Mutations in an antibody Fv directed against IscA

The target is the Fe-S cluster assembly iron-binding protein IscA from Thioalkalivibrio: MTSVSLSDAARDWLAGRSAEMTLRLSARHGCCGGQAGVPVAEPGAPRSKDGYARTQIEGIHVYVAEDMGPGPYRVGLEGFFRWRRLVVEGEMGQAQE

The starting Fv, numbered sequentially along each chain: VH: EVKLVESGGGLVKPGGSLKLSCAASGFTFSDRWMSWVRQSPEKRLEWVAEVKHDGSETYYPDTVTGRFTISRDNAKNILYLEMSSLRSEDTAMYYCTRNPKGRGRYTAINYWGQGTLVTVSA VL: DILLTQSPASLSASVGETVTITCRASENIKVVLAWYQQKQGKSPQLLVYNVNLFYEGVPSRFSGSGSDTQFSLKINTLQPEDFGTYYCQHYYKYPKTFGGGTKLEIK

Computed backbone of the complex, before any changes:
């Protein structure tokens, strides 16, 4: 069991870029008015490293926001040609807590 | 610059009481769960109290339940530990500790103060 | 209560050596384990949480591994500032307990 894992497609795609990834919670409102932290992954390092921990997975430097749970989080790649993006499966959290 | 400064330690006789304070600065105190951890003369570490960021929930191990009370004043940025019915085994360095933002009760400790010494001896 | 057993209790090593210390949990705690370093006369400091997530400023010579009940902290190419005592801690459920420590001394 690992806290964060990358699909082969996500790893290869990131390796062809900066070989860096940011995993964080995005504050999003659901249909019922609650606030939930949705895990999101973005290529590259965070703009500020404050509030992030660091690990390395299969040659990719991964920054993990300190407010995320222990996982598991599975990072994959979706999309076509230019519209590729990282997607995350894993535990939702509360962005404020 | 994060700073946690404990005070209020000292020498107390068995059965006595003591109130520890921890002045916090350099971060948003009301966003963080806070804890107390003690280190015995034998260098064993024991978590002894934890309080939710808004003060509404407190947690203790059986070793101190009913004798220790953690509380916080978010207006003054002070964490407290009230200790009563003190025993010789409560002798330790008491550390004020801060949890990471946002994770609640099941988190590690991302900052430790310098500690204040409590000695319980006849 | 979850018991954390660290080994070895004490370890002597020279600057430049690579050492591994271990922490064994009495119950499955998944990856909910941290390591702290305490230098002589100082308070503990967090090195790594959730097994292998390192805060900025922790040297890359530290690596963490393990899951469930068996965990390790490895220090490659020891430096003089690495000597001290290392503690594991779980926060899987209350009470959050610590291991007994591993004292790393200069040989």
């Amino acid at each position: 069991m690992t806290s964060v894992s990358l699909s082969d497609a996500a790893r290869d795609w990131l390796a062809g870029r900066s070989a860096e990834m940011t995993l964080r919670l995005s504050a999003r409102h659901g249909c019922c008015g609650g606030q939930a932290g949705v895990p999101v992954a973005e290529p590259g390092a965070p703009r500020s490293k404050d509030g992030y921990a660091r690990t390395q997975i299969e040659g990719i430097h991964v920054y993990v926001a300190e407010d995320m749970g222990p996982g598991p989080y599975r990072v994959g790649l979706e999309g076509f040609f230019r519209w590729r993006r990282l997607v995350v499966e894993g535990e939702m959290g509360q962005a404020q807590e | 610059e994060v700073k946690l400064v404990e005070s209020g330690g000292g020498l107390v006789k068995p059965g006595g009481s003591l109130k520890l304070s921890c002045a916090a600065s350099g971060f948003t105190f009301s966003d963080r769960w806070m804890s107390w951890v003690r280190q015995s003369p034998e260098k064993r570490l024991e978590w002894v109290a934890e309080v939710k960021h808004d003060g509404s929930e407190t947690y203790y191990p059986d070793t101190v339940t009913g004798r220790f009370t953690i509380s916080r004043d978010n207006a003054k940025n002070i964490l407290y530990l009230e200790m009563s019915s003190l025993r010789s085994e409560d002798t330790a360095m008491y550390y004020c500790t801060r949890n990471p933002k946002g994770r609640g009760r099941y988190t590690a400790i991302n900052y430790w103060g310098q500690g204040t010494l409590v000695t319980v001896s006849a | 209560d979850i018991l954390l057993t660290q080994s070895p209790a004490s370890l002597s090593a020279s600057v430049g050596e690579t050492v591994t210390i271990t922490c064994r949990a009495s119950e499955n705690i998944k990856v909910v384990l941290a390591w702290y370093q305490q230098k002589q006369g100082k308070s503990p400091q967090l090195l790594v949480y959730n097994v292998n997530l390192f805060y900025e400023g922790v040297p890359s010579r530290f690596s963490g591994s393990g899951s469930d009940t068996q965990f390790s902290l490895k220090i490659n190419t020891l430096q003089p500032e690495d000597f001290g005592t290392y503690y594991c801690q779980h926060y899987y459920k209350y009470p959050k307990t610590f291991g007994g420590g591993t004292k790393l001394e200069i040989k």

All structures and effects on binding described here are computed rather than measured.

1. Tyrosine in place of heavy-chain Gly102, together with isoleucine in place of light-chain Leu53, is predicted to be strongly deleterious. In the parent, here the starting Fv, Gly102 of CDR-H3 only grazes target Asp67, while Leu53 of CDR-L2 rests against target Thr55 and Val64. The mutant cannot be placed reliably on IscA, so its contacts are unknown, and this design alone cannot apportion the loss.

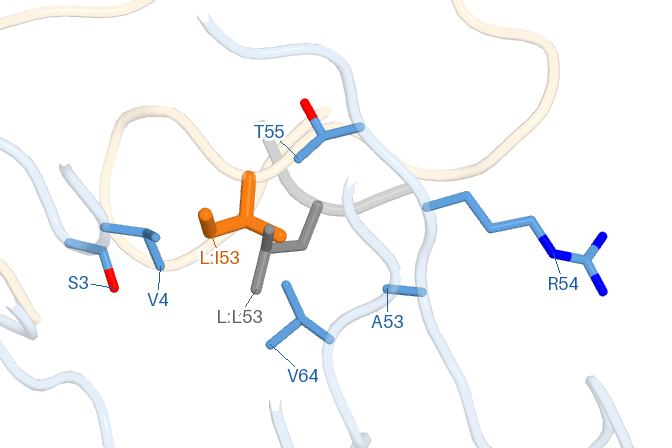
Isoleucine (orange) in place of light-chain Leu53 (gray), with target residues including Ala53, Thr55 and Val64 in blue. Throughout, dashed lines are the polar contacts of just the one model drawn; the discussion ignores those that don't recur across predictions.

2. With asparagine in place of heavy-chain Lys101 and valine in place of light-chain Tyr49, the design ranks far lower than the parent. Lys101 lies at the fringe of target Glu66 and Asp67, and the framework residue Tyr49 leans on target Ala53. Valine may be too short to reach that small side chain, but no dependable model of the complex emerges to confirm this.

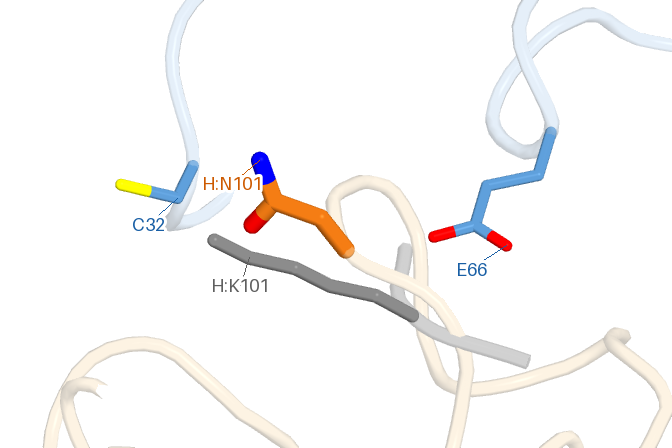
Asparagine in place of heavy-chain Lys101, shown with target Cys32 and Glu66.

3. Lysine in place of light-chain Tyr49 and glutamate in place of light-chain Tyr55 bring a large predicted loss. In the parent, Tyr49 covers target Ala53 and Tyr55 hydrogen-bonds to target Glu66. The mutant's binding mode is unresolved. Plausibly, a charged lysine suits the alanine methyl group poorly, or the new carboxylate is repelled by Glu66.

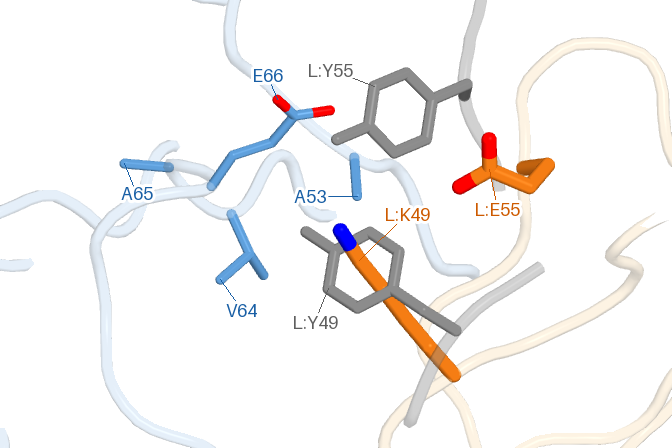
Lysine and glutamate in place of light-chain Tyr49 and Tyr55, with target Ala53, Val64, Ala65 and Glu66.

4. On its own, isoleucine in place of light-chain Leu53 underperforms severely in silico. The parent's packing against target Thr55 and Val64 gives way to a complex too uncertain to interpret. Isoleucine is similarly hydrophobic but branches closer to the backbone, a change of shape that this particular parent seems unable to absorb. This mutation could by itself account for the result of design 1.

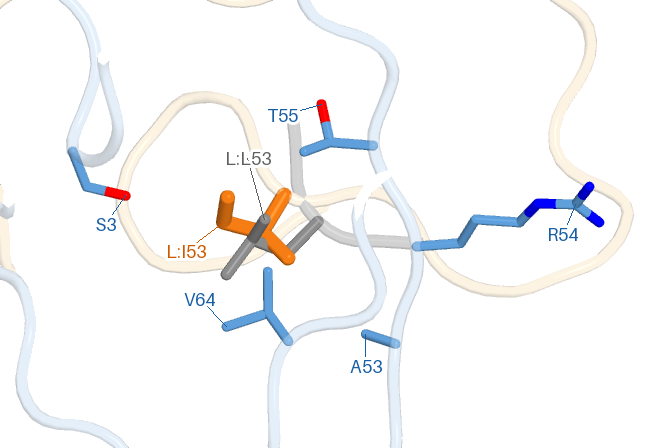
Isoleucine in place of light-chain Leu53, with target Ala53, Arg54, Thr55 and Val64.

5. A design with threonine in place of heavy-chain Arg103 and tyrosine in place of light-chain Asn50 ranks lower. Arg103 lies against target Gly69, whereas the threonine meets target Asp67. The tyrosine retains the asparagine's contact with target Pro70 and extends to Gly69, and light-chain Val58 gains a backbone hydrogen bond to target Arg54. These added contacts do not explain the loss; removing a positive charge near an acidic loop may contribute.

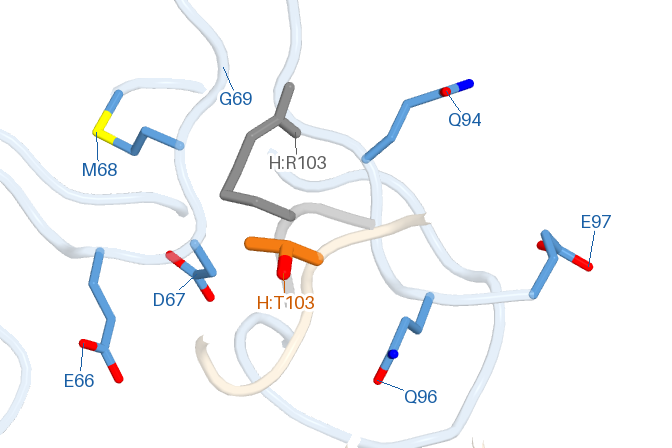
Threonine in place of heavy-chain Arg103, with target Glu66 through Gly69, Gln94, Gln96 and Glu97.

6. Serine in place of heavy-chain Lys52, combined with phenylalanine in place of heavy-chain Arg103, is predicted to be deleterious. Position 52, in CDR-H2, makes no persistent contact with either side chain. At position 103, packing shifts from target Gly69 to target Gln94. Like design 5, this one gives up the arginine, which suggests that its charge is useful, although neither design isolates it.

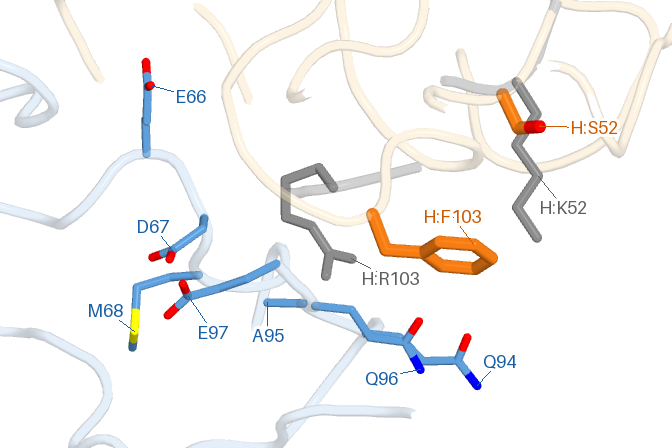
Phenylalanine and serine in place of heavy-chain Arg103 and Lys52, with target residues including Asp67, Gln94 and Glu97.

7. Tyrosine in place of heavy-chain Gly102, with isoleucine in place of both light-chain Val31 and Leu53, gives a large predicted loss. The parent's Val31, in CDR-L1, only brushes target Met1 and Pro70, and the mutant has no trustworthy orientation on IscA. Isoleucine at position 53 suffices for such a loss in this parent, so little can be concluded about the other two mutations.

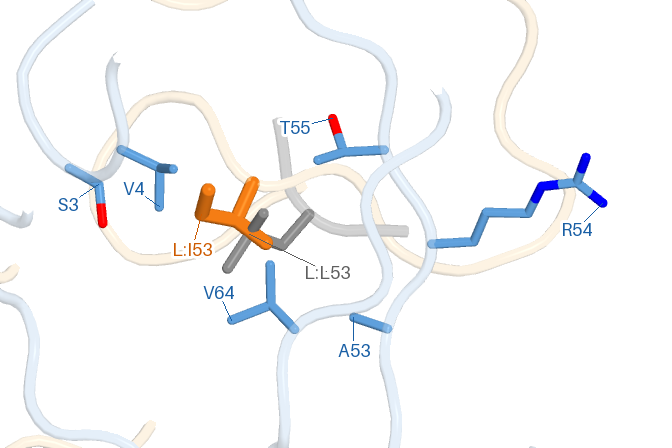
Isoleucine in place of light-chain Leu53, with target residues including Ser3, Thr55 and Val64.

8. The combination of proline in place of heavy-chain Lys101, arginine in place of light-chain Lys30 and isoleucine in place of light-chain Val31 ranks far below the parent. All three original residues are peripheral: Lys101 skims target Glu66 and Asp67, Val31 skims target Met1 and Pro70, and Lys30 has no lasting partner. These marginal contacts do not explain so large an effect, and the mutant yields no reliable structure of the complex.

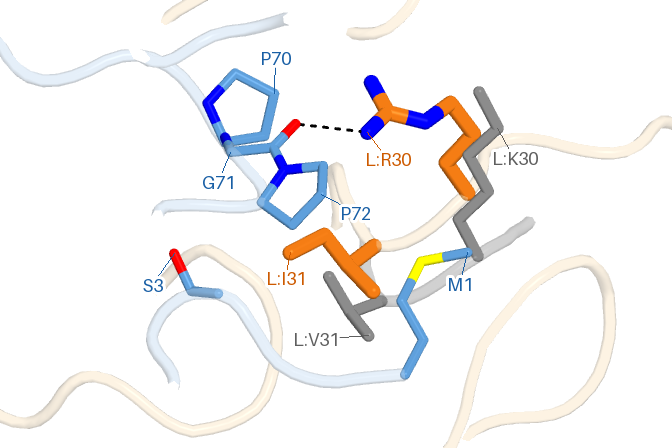
Isoleucine and arginine in place of light-chain Val31 and Lys30, with target residues including Met1, Ser3 and Pro70.

9. Lysine in place of heavy-chain Pro100, tyrosine in place of heavy-chain Gly102 and glutamine in place of light-chain Glu56 are together predicted to be beneficial. Where Pro100 simply rests on target Glu66, the lysine hydrogen-bonds to that residue's backbone. Tyr102 lies over target Met68 and Gly69, offering a surface that glycine lacks, and Gln56 settles against target Lys49, which the glutamate hardly reaches. Elsewhere, light-chain Val31 closes on target Met1 and Ser3, and light-chain Val58 gains a backbone hydrogen bond to target Arg54, while heavy-chain Arg32 loses its salt bridge to Glu66. The broader interface appears to outweigh the lost ion pair, though no single mutation can be credited. This design becomes the parent.

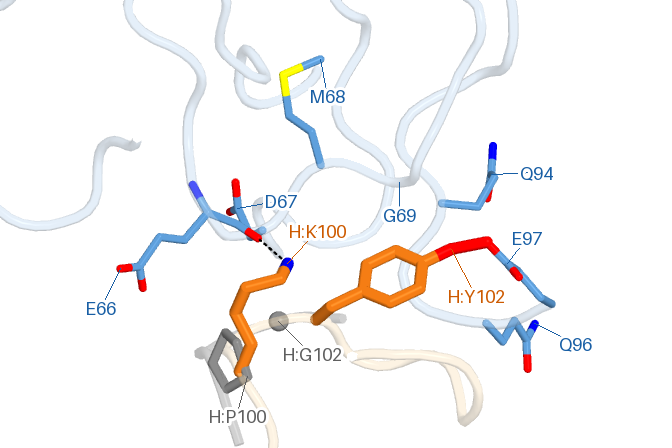
Tyrosine and lysine in place of heavy-chain Gly102 and Pro100, with target residues including Glu66 through Gly69 and Gln94.

10. Histidine in place of both light-chain Tyr49 and Leu53 underperforms by a wide margin in silico. In the parent these residues cover target Ala53, Thr55 and Val64, a largely nonpolar patch on the strands. Two polar imidazoles are probably a poor match for it, although the mutant's placement is too doubtful to show new contacts.

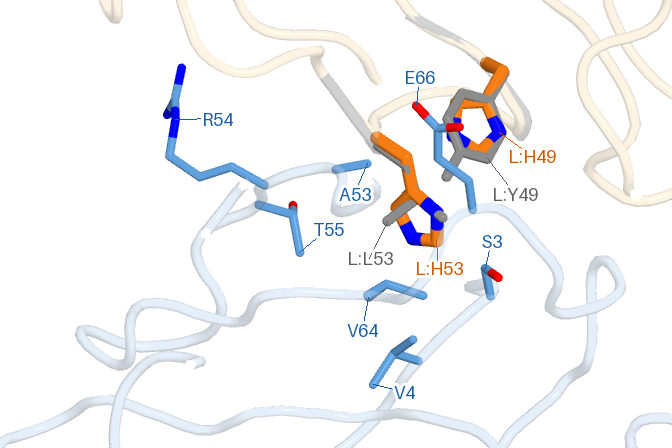
Histidine in place of light-chain Leu53 and Tyr49, overlaid on the parent's pose, with target residues including Ala53, Thr55 and Val64.

11. Proline in place of heavy-chain Lys101 and isoleucine in place of light-chain Val31 yield a predicted gain. In this parent, Lys101 shares a backbone-to-backbone hydrogen bond with target Asp67; proline instead fits against target Glu66 and Asp67 and may stiffen CDR-H3. The larger Ile31 keeps valine's contacts with target Met1, Thr2 and Ser3 and also reaches Pro70, although light-chain Ser67 loses touch with Met1. Both mutations occur in design 8, so the opposite outcome there presumably reflects the earlier parent or the accompanying light-chain Arg30. The pair is carried forward.

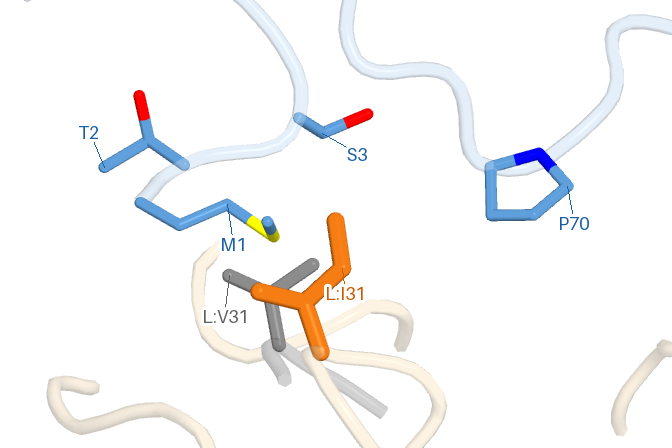
Isoleucine in place of light-chain Val31, with target Met1, Thr2, Ser3 and Pro70.

12. With asparagine in place of heavy-chain His53, arginine in place of heavy-chain Pro101 and tyrosine in place of light-chain Gln56, the design ranks lower. Heavy-chain position 53 has no stable contact before or after. Arg101 holds on to target Asp67 but not Glu66, and light-chain Tyr55 also parts from Glu66. Tyr56 forfeits the glutamine's hydrogen bonds to the backbone of target Lys49 and Tyr52 without finding another partner. Any of these lost contacts could contribute.

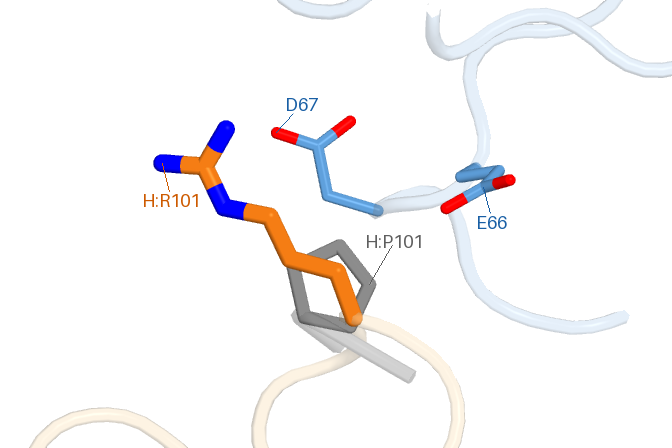
Arginine in place of heavy-chain Pro101, with target Glu66 and Asp67.

13. Histidine in place of heavy-chain Asn110 and phenylalanine in place of light-chain Tyr49 are predicted to be deleterious. Position 110 remains at the margin of target Glu66, and phenylalanine meets target Ala53 just as tyrosine does, so the contacts offer no explanation. The tyrosine hydroxyl may matter, or histidine may sit less comfortably at the base of CDR-H3.

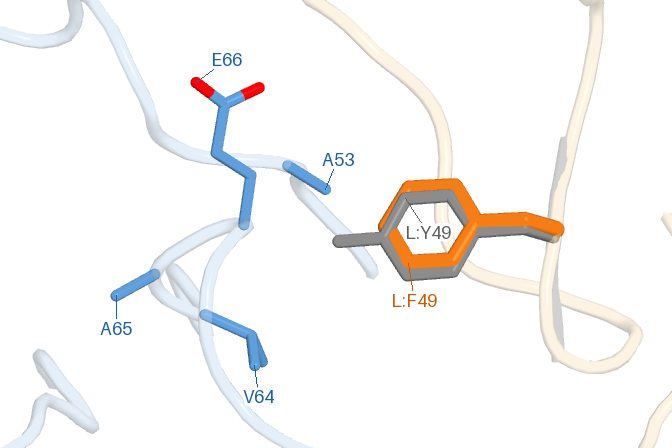
Phenylalanine in place of light-chain Tyr49, with target Ala53, Val64, Ala65 and Glu66.

14. Valine in place of light-chain Ile31 and glutamate in place of light-chain Gln56, both reversions to the starting residues, produce a predicted loss. Valine still touches the target's first three residues but falls short of Pro70, and light-chain Ser67 regains target Met1. Glutamate loses the hydrogen bonds to the backbone of target Lys49 and Tyr52, perhaps because a carboxylate, unlike an amide, cannot donate to carbonyl oxygens. The two effects cannot be separated.

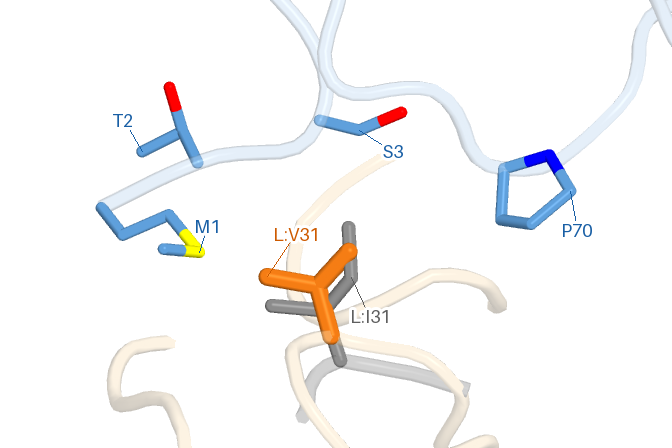
Valine in place of light-chain Ile31, with target Met1, Thr2, Ser3 and Pro70.

15. A design with proline in place of light-chain Tyr55 outperforms the parent in silico. The tyrosine, which hydrogen-bonds to target Glu66 in the starting Fv, only rests against it in this parent. Proline makes glancing contact with target Ala53 and Glu66, and light-chain Gln56 loses its hydrogen bond to the backbone of target Lys49. The gain belongs to this one mutation, yet the contacts do not account for it; proline may hold CDR-L2 in a shape suited to the target's strand. This design is the new parent.

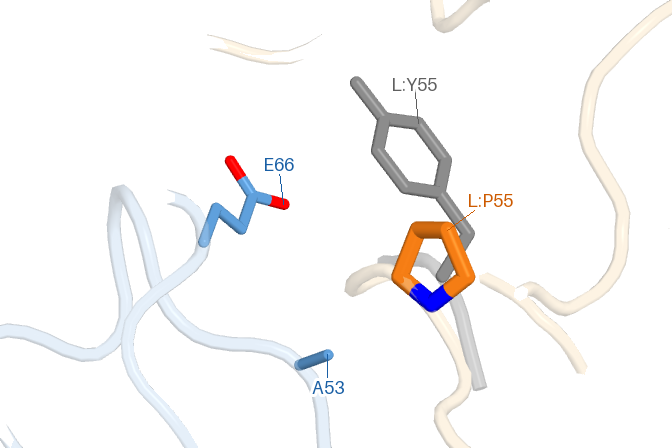
Proline in place of light-chain Tyr55, with target Ala53 and Glu66.

16. Isoleucine in place of light-chain Leu53 is predicted to be neutral. The side chain keeps target Val64 and exchanges target Thr55 for Ala53, while light-chain Ile31 loses contact with target Thr2. The contrast with design 4 suggests that an interface better supported elsewhere can accommodate the altered branching. The parent retains leucine.

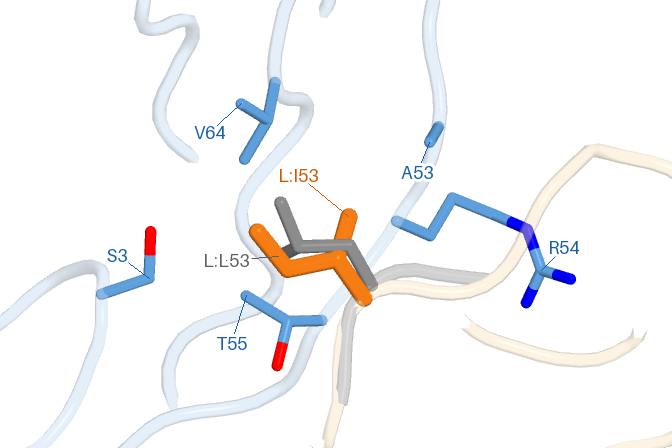
Isoleucine in place of light-chain Leu53, with target Ser3, Ala53, Arg54, Thr55 and Val64.

17. Phenylalanine in place of heavy-chain Gly104, paired with serine in place of light-chain Phe54, ranks lower than the parent. Phe104 reaches target Gln96, where glycine has no regular partner. Ser54 preserves the backbone-to-backbone hydrogen bond with target Arg54 but lacks the ring that lies against that residue, and light-chain Lys30 loses contact with target Met1. The new packing apparently fails to repay these losses, though replacing a flexible glycine may carry its own cost.

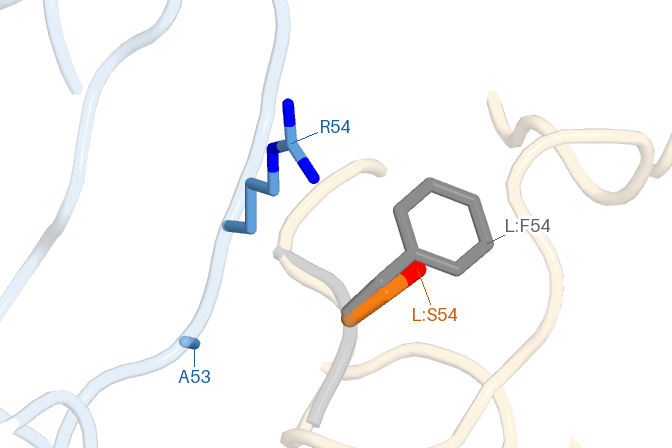
Serine in place of light-chain Phe54, with target Ala53 and Arg54.

The best Fv overall is design 15, which ranks far higher than the starting Fv and has a confidently modelled interface. It carries heavy-chain Lys100, Pro101 and Tyr102, and light-chain Ile31, Pro55 and Gln56.

Its sequence is: VH: EVKLVESGGGLVKPGGSLKLSCAASGFTFSDRWMSWVRQSPEKRLEWVAEVKHDGSETYYPDTVTGRFTISRDNAKNILYLEMSSLRSEDTAMYYCTRNKPYRGRYTAINYWGQGTLVTVSA VL: DILLTQSPASLSASVGETVTITCRASENIKIVLAWYQQKQGKSPQLLVYNVNLFPQGVPSRFSGSGSDTQFSLKINTLQPEDFGTYYCQHYYKYPKTFGGGTKLEIK

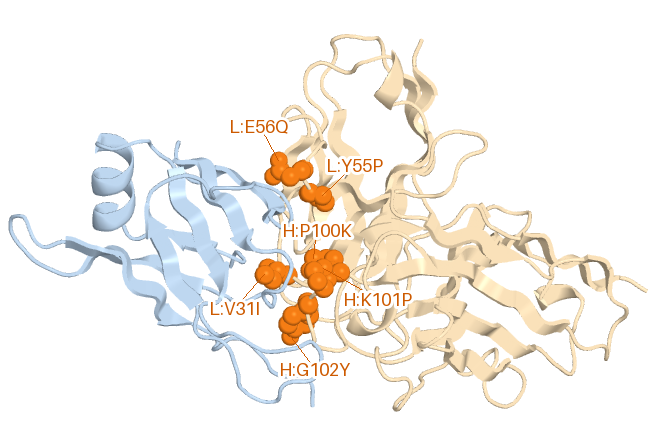
The whole final complex, with IscA in pale blue, the Fv in pale orange and the side chains that differ from the start as orange spheres.

The predictions favor a binder that engages the target's strands, its Glu66 to Pro70 loop and its N terminus together. On the strands, light-chain Tyr49 and Leu53 supply aromatic and aliphatic cover for target Ala53, Thr55 and Val64, and the ring of light-chain Phe54 lies against target Arg54. Light-chain Asn52, Phe54 and Val58 add backbone hydrogen bonds to target Thr55 and Arg54. Proline is favored at light-chain position 55, the only gain traced to a single mutation, and an amide at position 56 appears to suit the backbone of target Tyr52.

Along the target's loop, the favored heavy chain offers a hydrogen-bond donor in Lys100, a compact ring in Pro101 and a broad aromatic in Tyr102, which also hydrogen-bonds to target Gln94. Heavy-chain Arg105 forms a salt bridge with target Glu97. Light-chain Ile31 provides a hydrophobic side chain long enough to span the target's N terminus and Pro70, supported by light-chain Lys30 on Met1 and by light-chain Val32 and Asn50 on Pro70.

The predictions disfavor designs that replace light-chain Tyr49 or heavy-chain Arg103, put polar residues at light-chain positions 53 and 54, or place glutamate at light-chain positions 55 and 56, although each caution rests on combined mutations. They also favor judging a mutation in its current surroundings, since isoleucine at light-chain position 53 is a large predicted loss in one parent and neutral in another.